Minibinder variants against a PRC-barrel domain-containing protein

The starting design is a 68-residue minibinder with three helices and this sequence: PTEEDRAEFVRLAEALFPDENRIRINASLGMSPEGRALFIRLFELALKMNPGNAELIREALAEHRREQ

Its target is a PRC-barrel domain-containing protein, represented by this sequence: MSSFSGEFLKRSVVDINGDLFGHLVDIVIEPRSGEIAEILVEVTSEIDLSKLPWPSEGSVCHVPAQEISQIGARIVLRR

Backbone model:
């Protein structure tokens, strides 16, 4: 099933060097505060998921919001 | 954000996602039109409460509105 959010949430996620980390697939909100808690990122096949410091489910990594450096046309991670 | 906005946010969050500590934006994909309207209202309130981190939420809400 195609998602109506597929196009606006497929934003590229890059590391501090500008190298592709993956693509945004979802956003997680804290229900008490309304703040973004995590982003869910479909990680590129070139990255070894077992070496990431954040938990993953299959190819989707749960990246804590504090790891985000910038949000714009691309999402830039602090590392 | 007003005290009424915060109270409404908490009521909506408990109504839509009781006992949840994580709310995914894509949860709206399976909702009825009535449920989606409440979901959109919830995220509008989240924007008012947290304007510094709102960019992705704002873009998601704009896309949800276009899909109507």
């Amino acid at each position: 099933m195609s998602s109506f959010s597929g196009e606006f949430l497929k934003r590229s996620v890059v590391d501090i060097n500008g190298d592709l980390f993956g693509h945004l697939v979802d956003i997680v909100i804290e229900p008490r505060s309304g703040e973004i808690a995590e982003i869910l990122v479909e990680v590129t096949s070139e990255i070894d998921l077992s070496k990431l410091p954040w938990p993953s489910e299959g190819s989707v990594c749960h990246v804590p919001a504090q790891e985000i450096s910038q949000i714009g046309a691309r999402i830039v991670l602090r590392r | 954000p007003t005290e009424e906005d915060r109270a409404e946010f908490v009521r909506l969050a408990e109504a839509l996602f009781p006992d949840e500590n994580r709310i995914r934006i894509n949860a709206s994909l399976g909702m009825s039109p009535e449920g989606r309207a409440l979901f959109i209202r919830l995220f509008e309130l989240a924007l008012k409460m947290n304007p510094g981190n709102a960019e992705l939420i704002r873009e998601a809400l704009a896309e949800h509105r276009r899909e109507q």

All structures and binding outcomes here come from computer prediction, and none has been measured.

The loop after the binder's first helix lies along a target strand, where binder I23 and I25 form backbone hydrogen bonds with target I29 and I27, and binder N26 bonds to target V25 and D26. Binder F9, A46, M49 and N50 gather around the target loop from P31 to E35. On the third helix, binder L56 and I57 meet a patch of target isoleucines, and binder E59 forms a salt bridge with target R11.

Each variant is built on and compared with the reference, meaning the best design so far. All mutations are in the binder, and target residues are always labelled as such.

Q: What does H64F/E67A do at the end of the third helix?

A: It ranks about the same, so the starting design remains the reference. Phenylalanine rests against target F4 just as histidine does, and position 67 has no lasting contact as either glutamate or alanine. The more hydrophobic side chains find no new partner.

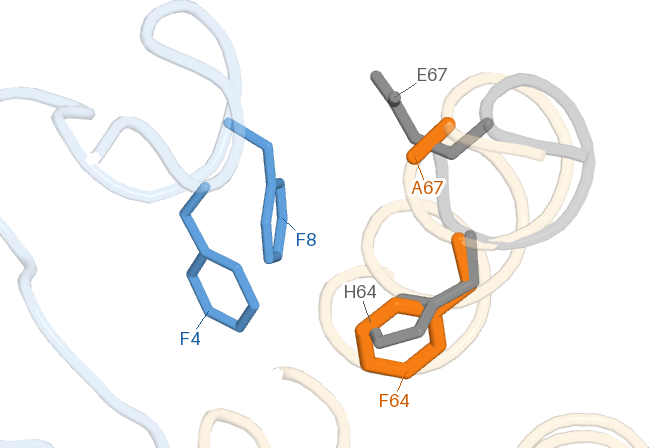
H64F/E67A is shown with old side chains in gray, new ones in orange, and target F4 and F8 in blue. Here and below, any dashes link polar atoms that lie close in one sampled model; the text follows the consensus of the predictions, so the two can differ.

Q: How does R22T fare in the loop along the target strand?

A: The ranking is essentially unchanged, and the mutation is not kept. Threonine preserves the contact with target V28 but gives up arginine's salt bridge to target E38 and hydrogen bond to target H62. Those polar links appear dispensable.

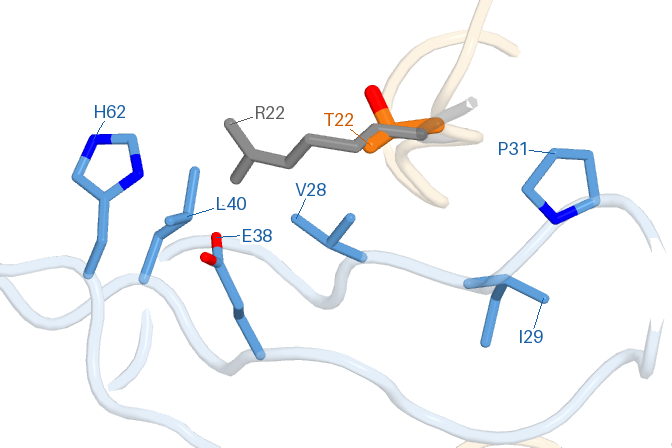
R22T is shown with target V28, E38, H62 and their neighbors.

Q: What happens with I57H on the third helix?

A: This variant ranks level with the reference, which stays. Isoleucine lies against target I29 and I36, whereas histidine keeps only the latter and hydrogen-bonds to the backbone of target G34. The new bond may offset the lost hydrophobic contact.

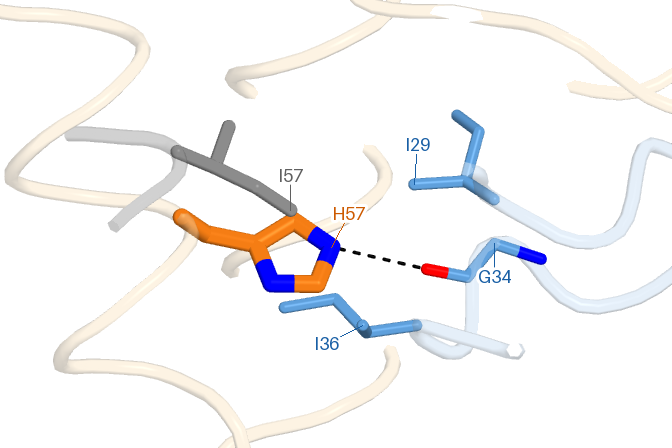
I57H appears beside target I29, G34 and I36.

Q: Where does R22L/E63K rank?

A: It ranks worse and is set aside. In the reference, R22 engages target V28, E38 and H62, while E63 only grazes target F4. The variant cannot be placed reliably on the target, so its contacts offer no explanation. Since R22T sheds the same salt bridge harmlessly, that loss alone is an unlikely cause, and either mutation could be responsible.

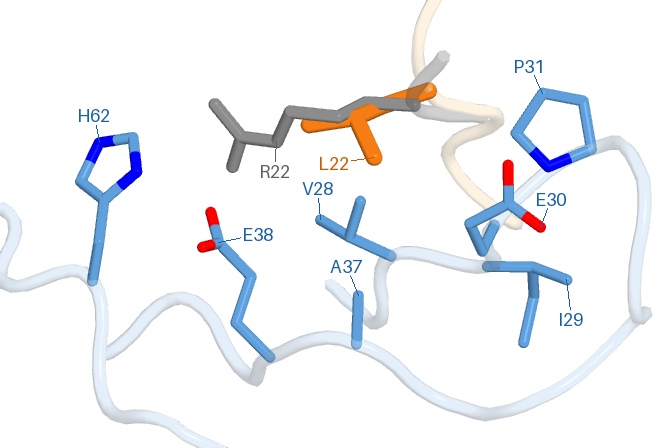
R22L is drawn among target residues including V28, E38 and H62.

Q: What comes of R24V/F43Q?

A: The pair ranks worse, leaving the reference as it is. Valine cannot make the salt bridge from loop residue R24 to target D26, and glutamine puts a polar group on the second helix where F43 meets target I29. Either change might hurt, but the modelled complex is too uncertain to tell them apart.

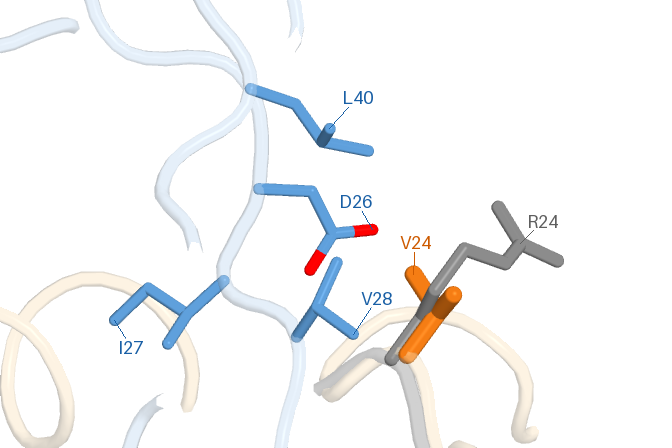
R24V is shown with target D26, I27, V28 and L40.

Q: Does A46S on the second helix change the ranking?

A: Not appreciably, and alanine stays. A46 sits against target G34, and serine's hydroxyl turns that contact into a hydrogen bond to the glycine backbone. Binder I25 also reaches target I29, but the added contacts bring no clear benefit.

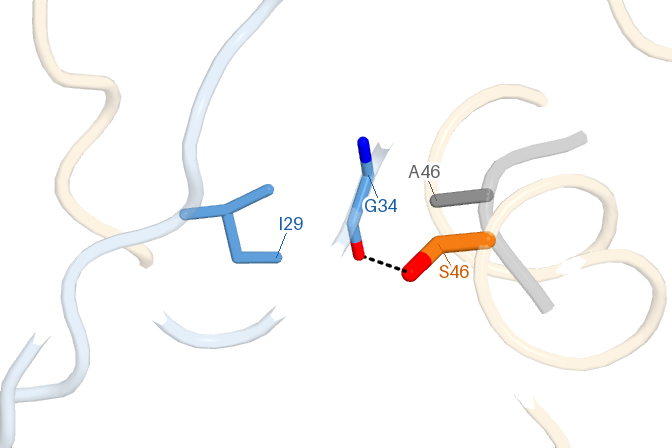
A46S appears next to target I29 and G34.

Q: How does F43L compare?

A: It ranks far better and becomes the reference. Phenylalanine presses against target I29, while leucine only brushes it. Meanwhile binder I25 gains contact with target I29, and binder V10 with target R32. A smaller side chain that is still hydrophobic may let the surrounding interface settle more comfortably. The I25 contact probably is not the whole explanation, since it also appears with A46S.

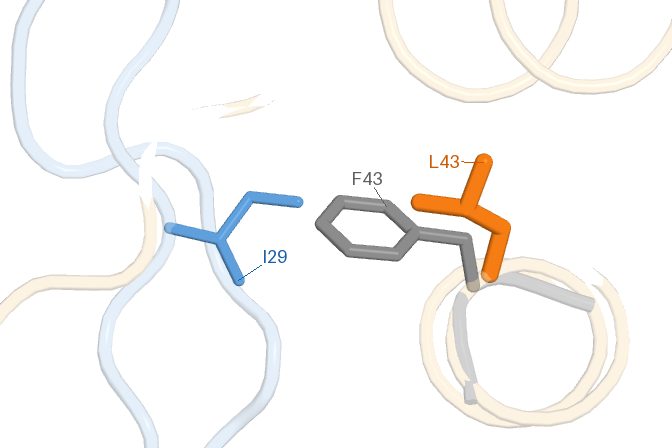
F43L is shown with target I29.

Q: With L43 in place, what does I23P/L56V do?

A: The variant ranks worse, and neither mutation is retained. Proline preserves the backbone bond to target I29 and the contacts with target I29 and P31. L56 spans target I27, I36, I71 and I75, but the shorter valine reaches only target I27. That suggests length matters at 56, although binder F9 and V10 also lose contacts with the target loop, and proline may share the blame.

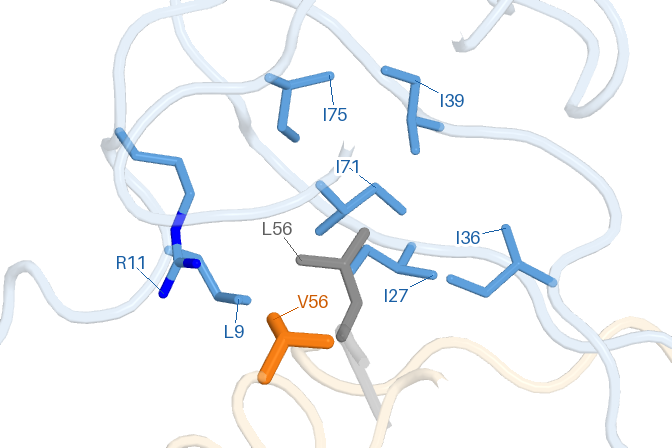
L56V is drawn with target residues including I27, I36, I71 and I75.

Q: What is the effect of N50Y, just after the second helix?

A: It ranks far worse, so asparagine stays. N50 hydrogen-bonds to the backbone of target S33 and G34. Tyrosine lies across target S33 to E35 but loses the bond to the glycine. Binder F9 and V10 also part from target R32, and gains elsewhere, including a salt bridge from binder E55 to target R11, do not compensate. A compact amide seems to fit this stretch of backbone better than a bulky ring.

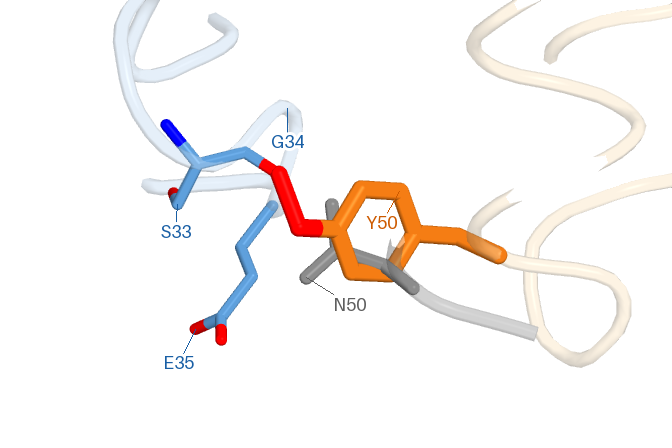
N50Y appears with target S33, G34 and E35.

Q: How does the loop respond to R22S/I25P?

A: This pair ranks better, and both mutations enter the reference. Serine gives up the salt bridge to target E38 and only skims the surface. Proline stays against target I27 and I29 but loses the contact with target F4 and the backbone bonds to target D26 and I27. Nearby, binder R24 gains target L40, and the backbone of binder A27 bonds to target D26. Proline has no backbone NH to donate, but its rigidity may favor a useful loop shape. Neither mutation is tested alone, so the credit belongs to the pair.

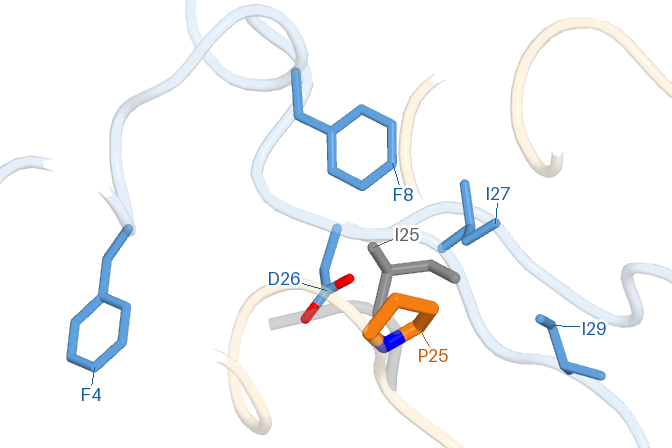
I25P is shown with target F4, F8, D26, I27 and I29.

Q: What about N26S, next to that proline?

A: The result is far worse, and the reference keeps N26. Asparagine reaches the backbone of target V25 and touches target F8. Serine loses both, though it keeps the existing links to target D26 and adds a side-chain bond there. The amide's longer reach to the target backbone is probably what matters.

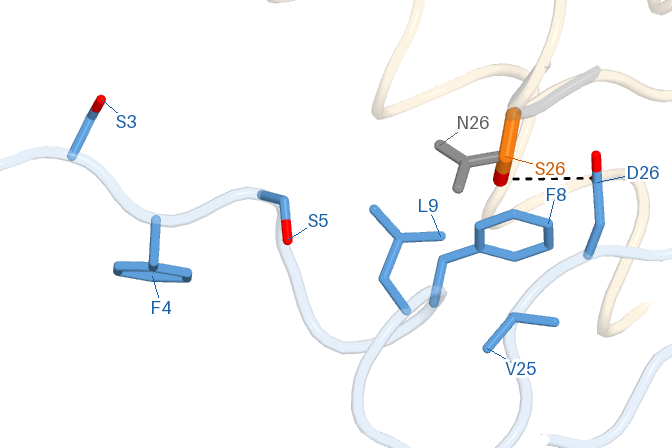
N26S is drawn among target residues including F8, V25 and D26.

Q: Where does R24N/A27N land?

A: It lands at a far worse rank and is dropped. Position 24 trades contact with target L40 for a hydrogen bond to the backbone of target I27, while position 27 keeps its backbone bond to target D26. Losing arginine's long aliphatic stem may be costly, or the asparagines may alter the loop's preferred shape. The contacts do not readily explain so large a fall.

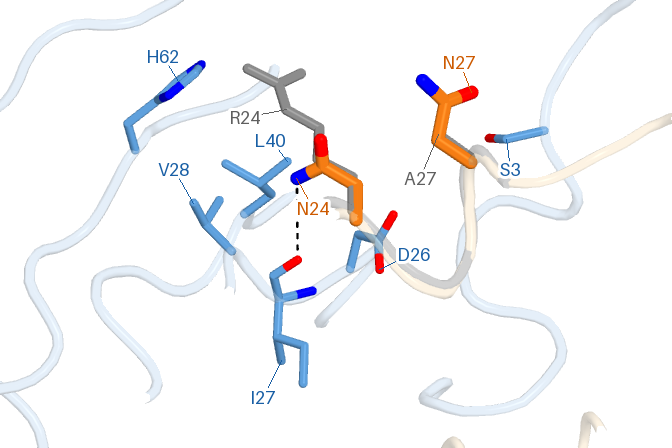
R24N/A27N appears with target D26, I27, L40 and nearby residues.

Q: Does E59D on the third helix make a difference?

A: The rank hardly moves, and the reference is unchanged. Although shorter by a methylene, aspartate keeps both the salt bridge to target R11 and the contact with target F8. Either acid seems able to serve here.

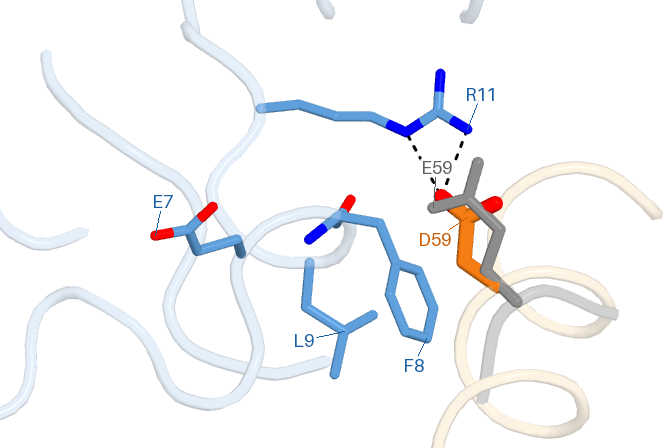
E59D is shown with target E7, F8, L9 and R11.

Q: What follows from F9H/E63R?

A: This variant ranks far worse and is not carried forward. In the reference, F9 on the first helix covers target P31, R32 and G34, while E63 has no persistent partner. The mutated binder has no dependable predicted placement. A more polar ring at 9 is a plausible cause, but the charge reversal at 63 cannot be excluded, especially as E63K also belongs to a variant that ranks worse.

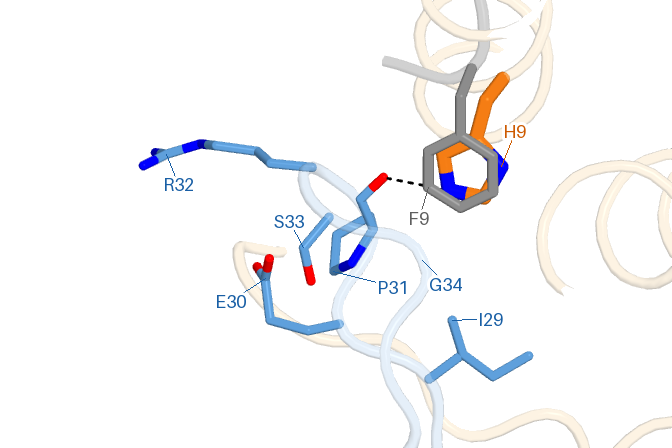
F9H is drawn beside the target stretch from I29 to G34.

Q: How does the loop mutation L29A perform?

A: It roughly ties with the reference, so leucine remains. In this reference L29 makes no sustained contact, whereas alanine sits against target S2, S3 and F4. Binder N26, E63 and H64 also pick up contacts there, suggesting that extra contact with the target's N-terminus counts for little.

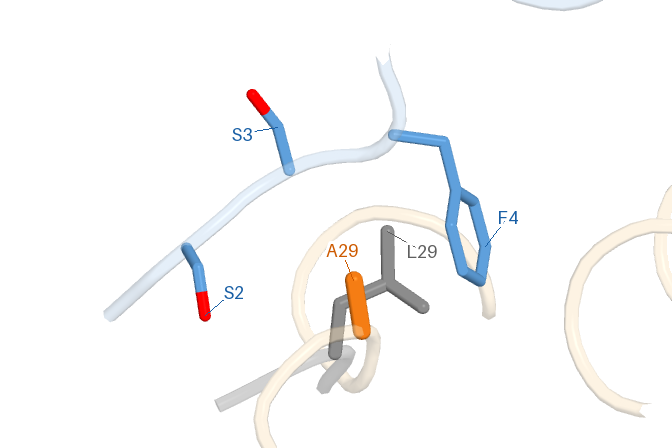
L29A appears with target S2, S3 and F4.

Q: What does the combination N53F/E59D give?

A: It gives a better rank and becomes the reference. N53, in the loop before the third helix, scarcely reaches target I36 and I71, but phenylalanine settles against target I36, A65, I68 and I71. D59 keeps the salt bridge to target R11 while losing target F8, and binder N50 gains a bond to the backbone of target I36. Because E59D alone is neutral, the ring covering this hydrophobic patch is the likely source of the gain.

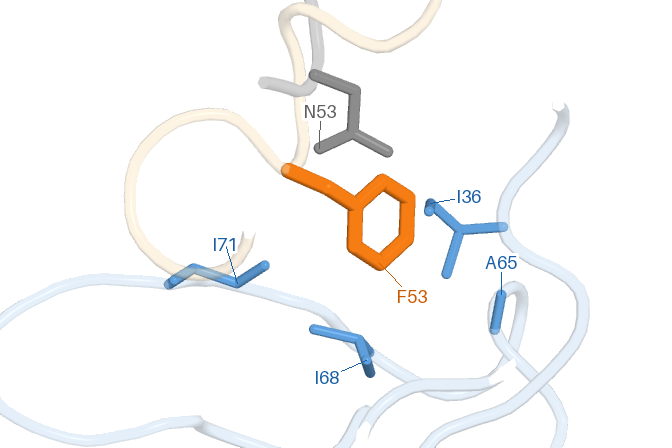
N53F is shown with target I36, A65, I68 and I71.

Q: How does F9L/A27Q compare with that reference?

A: The two rank about equally, and the mutations are not adopted. Leucine keeps contact with target G34 but loses phenylalanine's reach to target I29 and P31. Glutamine preserves the bond to target D26, which comes from the binder backbone. A smaller hydrophobic residue at 9 thus seems tolerable, at least alongside Q27.

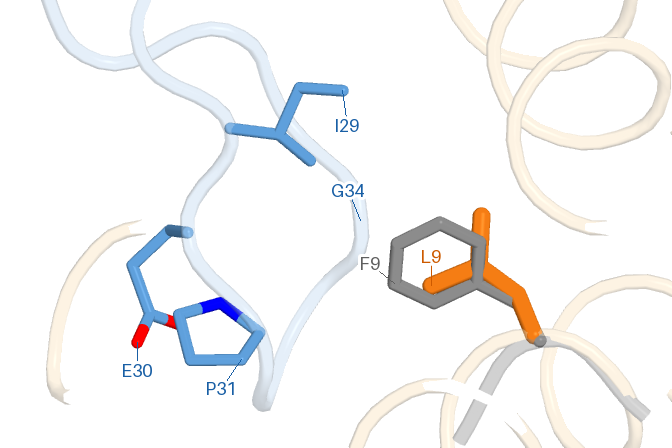
F9L is drawn with target I29, E30, P31 and G34.

Q: What happens when I23L swaps one isomer for another?

A: The design ranks worse, so isoleucine stays. Leucine retains the backbone bond to target I29 and the contact with target P31, but no longer nestles against target I29. Isoleucine branches closer to the backbone, which may suit both that contact and an extended, strand-like shape.

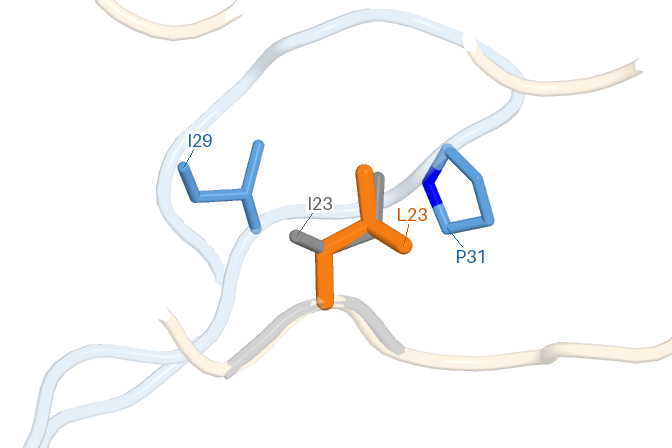
I23L appears beside target I29 and P31.

The best design overall carries R22S/I25P/F43L/N53F/E59D. It ranks far better than the start, and its interface is predicted with confidence. Its sequence is: PTEEDRAEFVRLAEALFPDENSIRPNASLGMSPEGRALFIRLLELALKMNPGFAELIRDALAEHRREQ

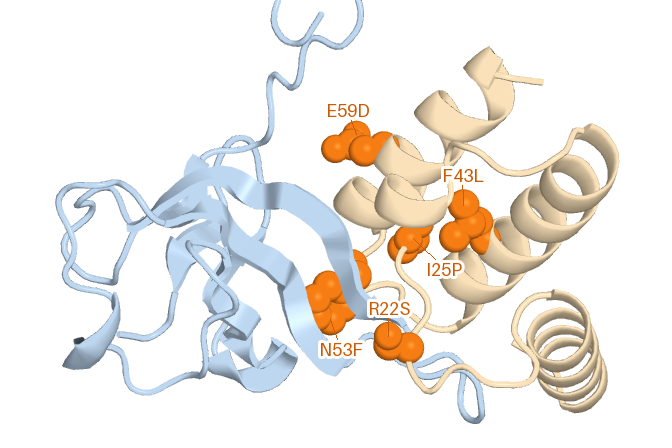
The whole final complex is shown with the target in pale blue, the binder in pale orange, and side chains that differ from the start as orange spheres.

Along the target strand, the predictions favor a closely fitted binder loop. It has isoleucine at 23 against target I29 and P31, arginine at 24 against target L40, and asparagine at 26 reaching the backbone of target V25. Proline at 25 is favored together with serine at 22. Around the target loop, they favor a hydrophobic residue at 9 and asparagine at 50 bonding to the backbone of target G34 and I36, with leucine preferred to phenylalanine at 43.

On the hydrophobic surface around target I36 and I71, the predictions favor phenylalanine at 53 and the full reach of leucine at 56, with either acid at 59 facing target R11. They are largely indifferent to a salt bridge from 22 or to added contact with the target's N-terminus. They argue against serine at 26, tyrosine at 50 and leucine at 23. More tentatively, since these changes occur only in pairs, they also argue against shortening 24 or 56, making 9 or 43 more polar, and placing a positive charge at 63.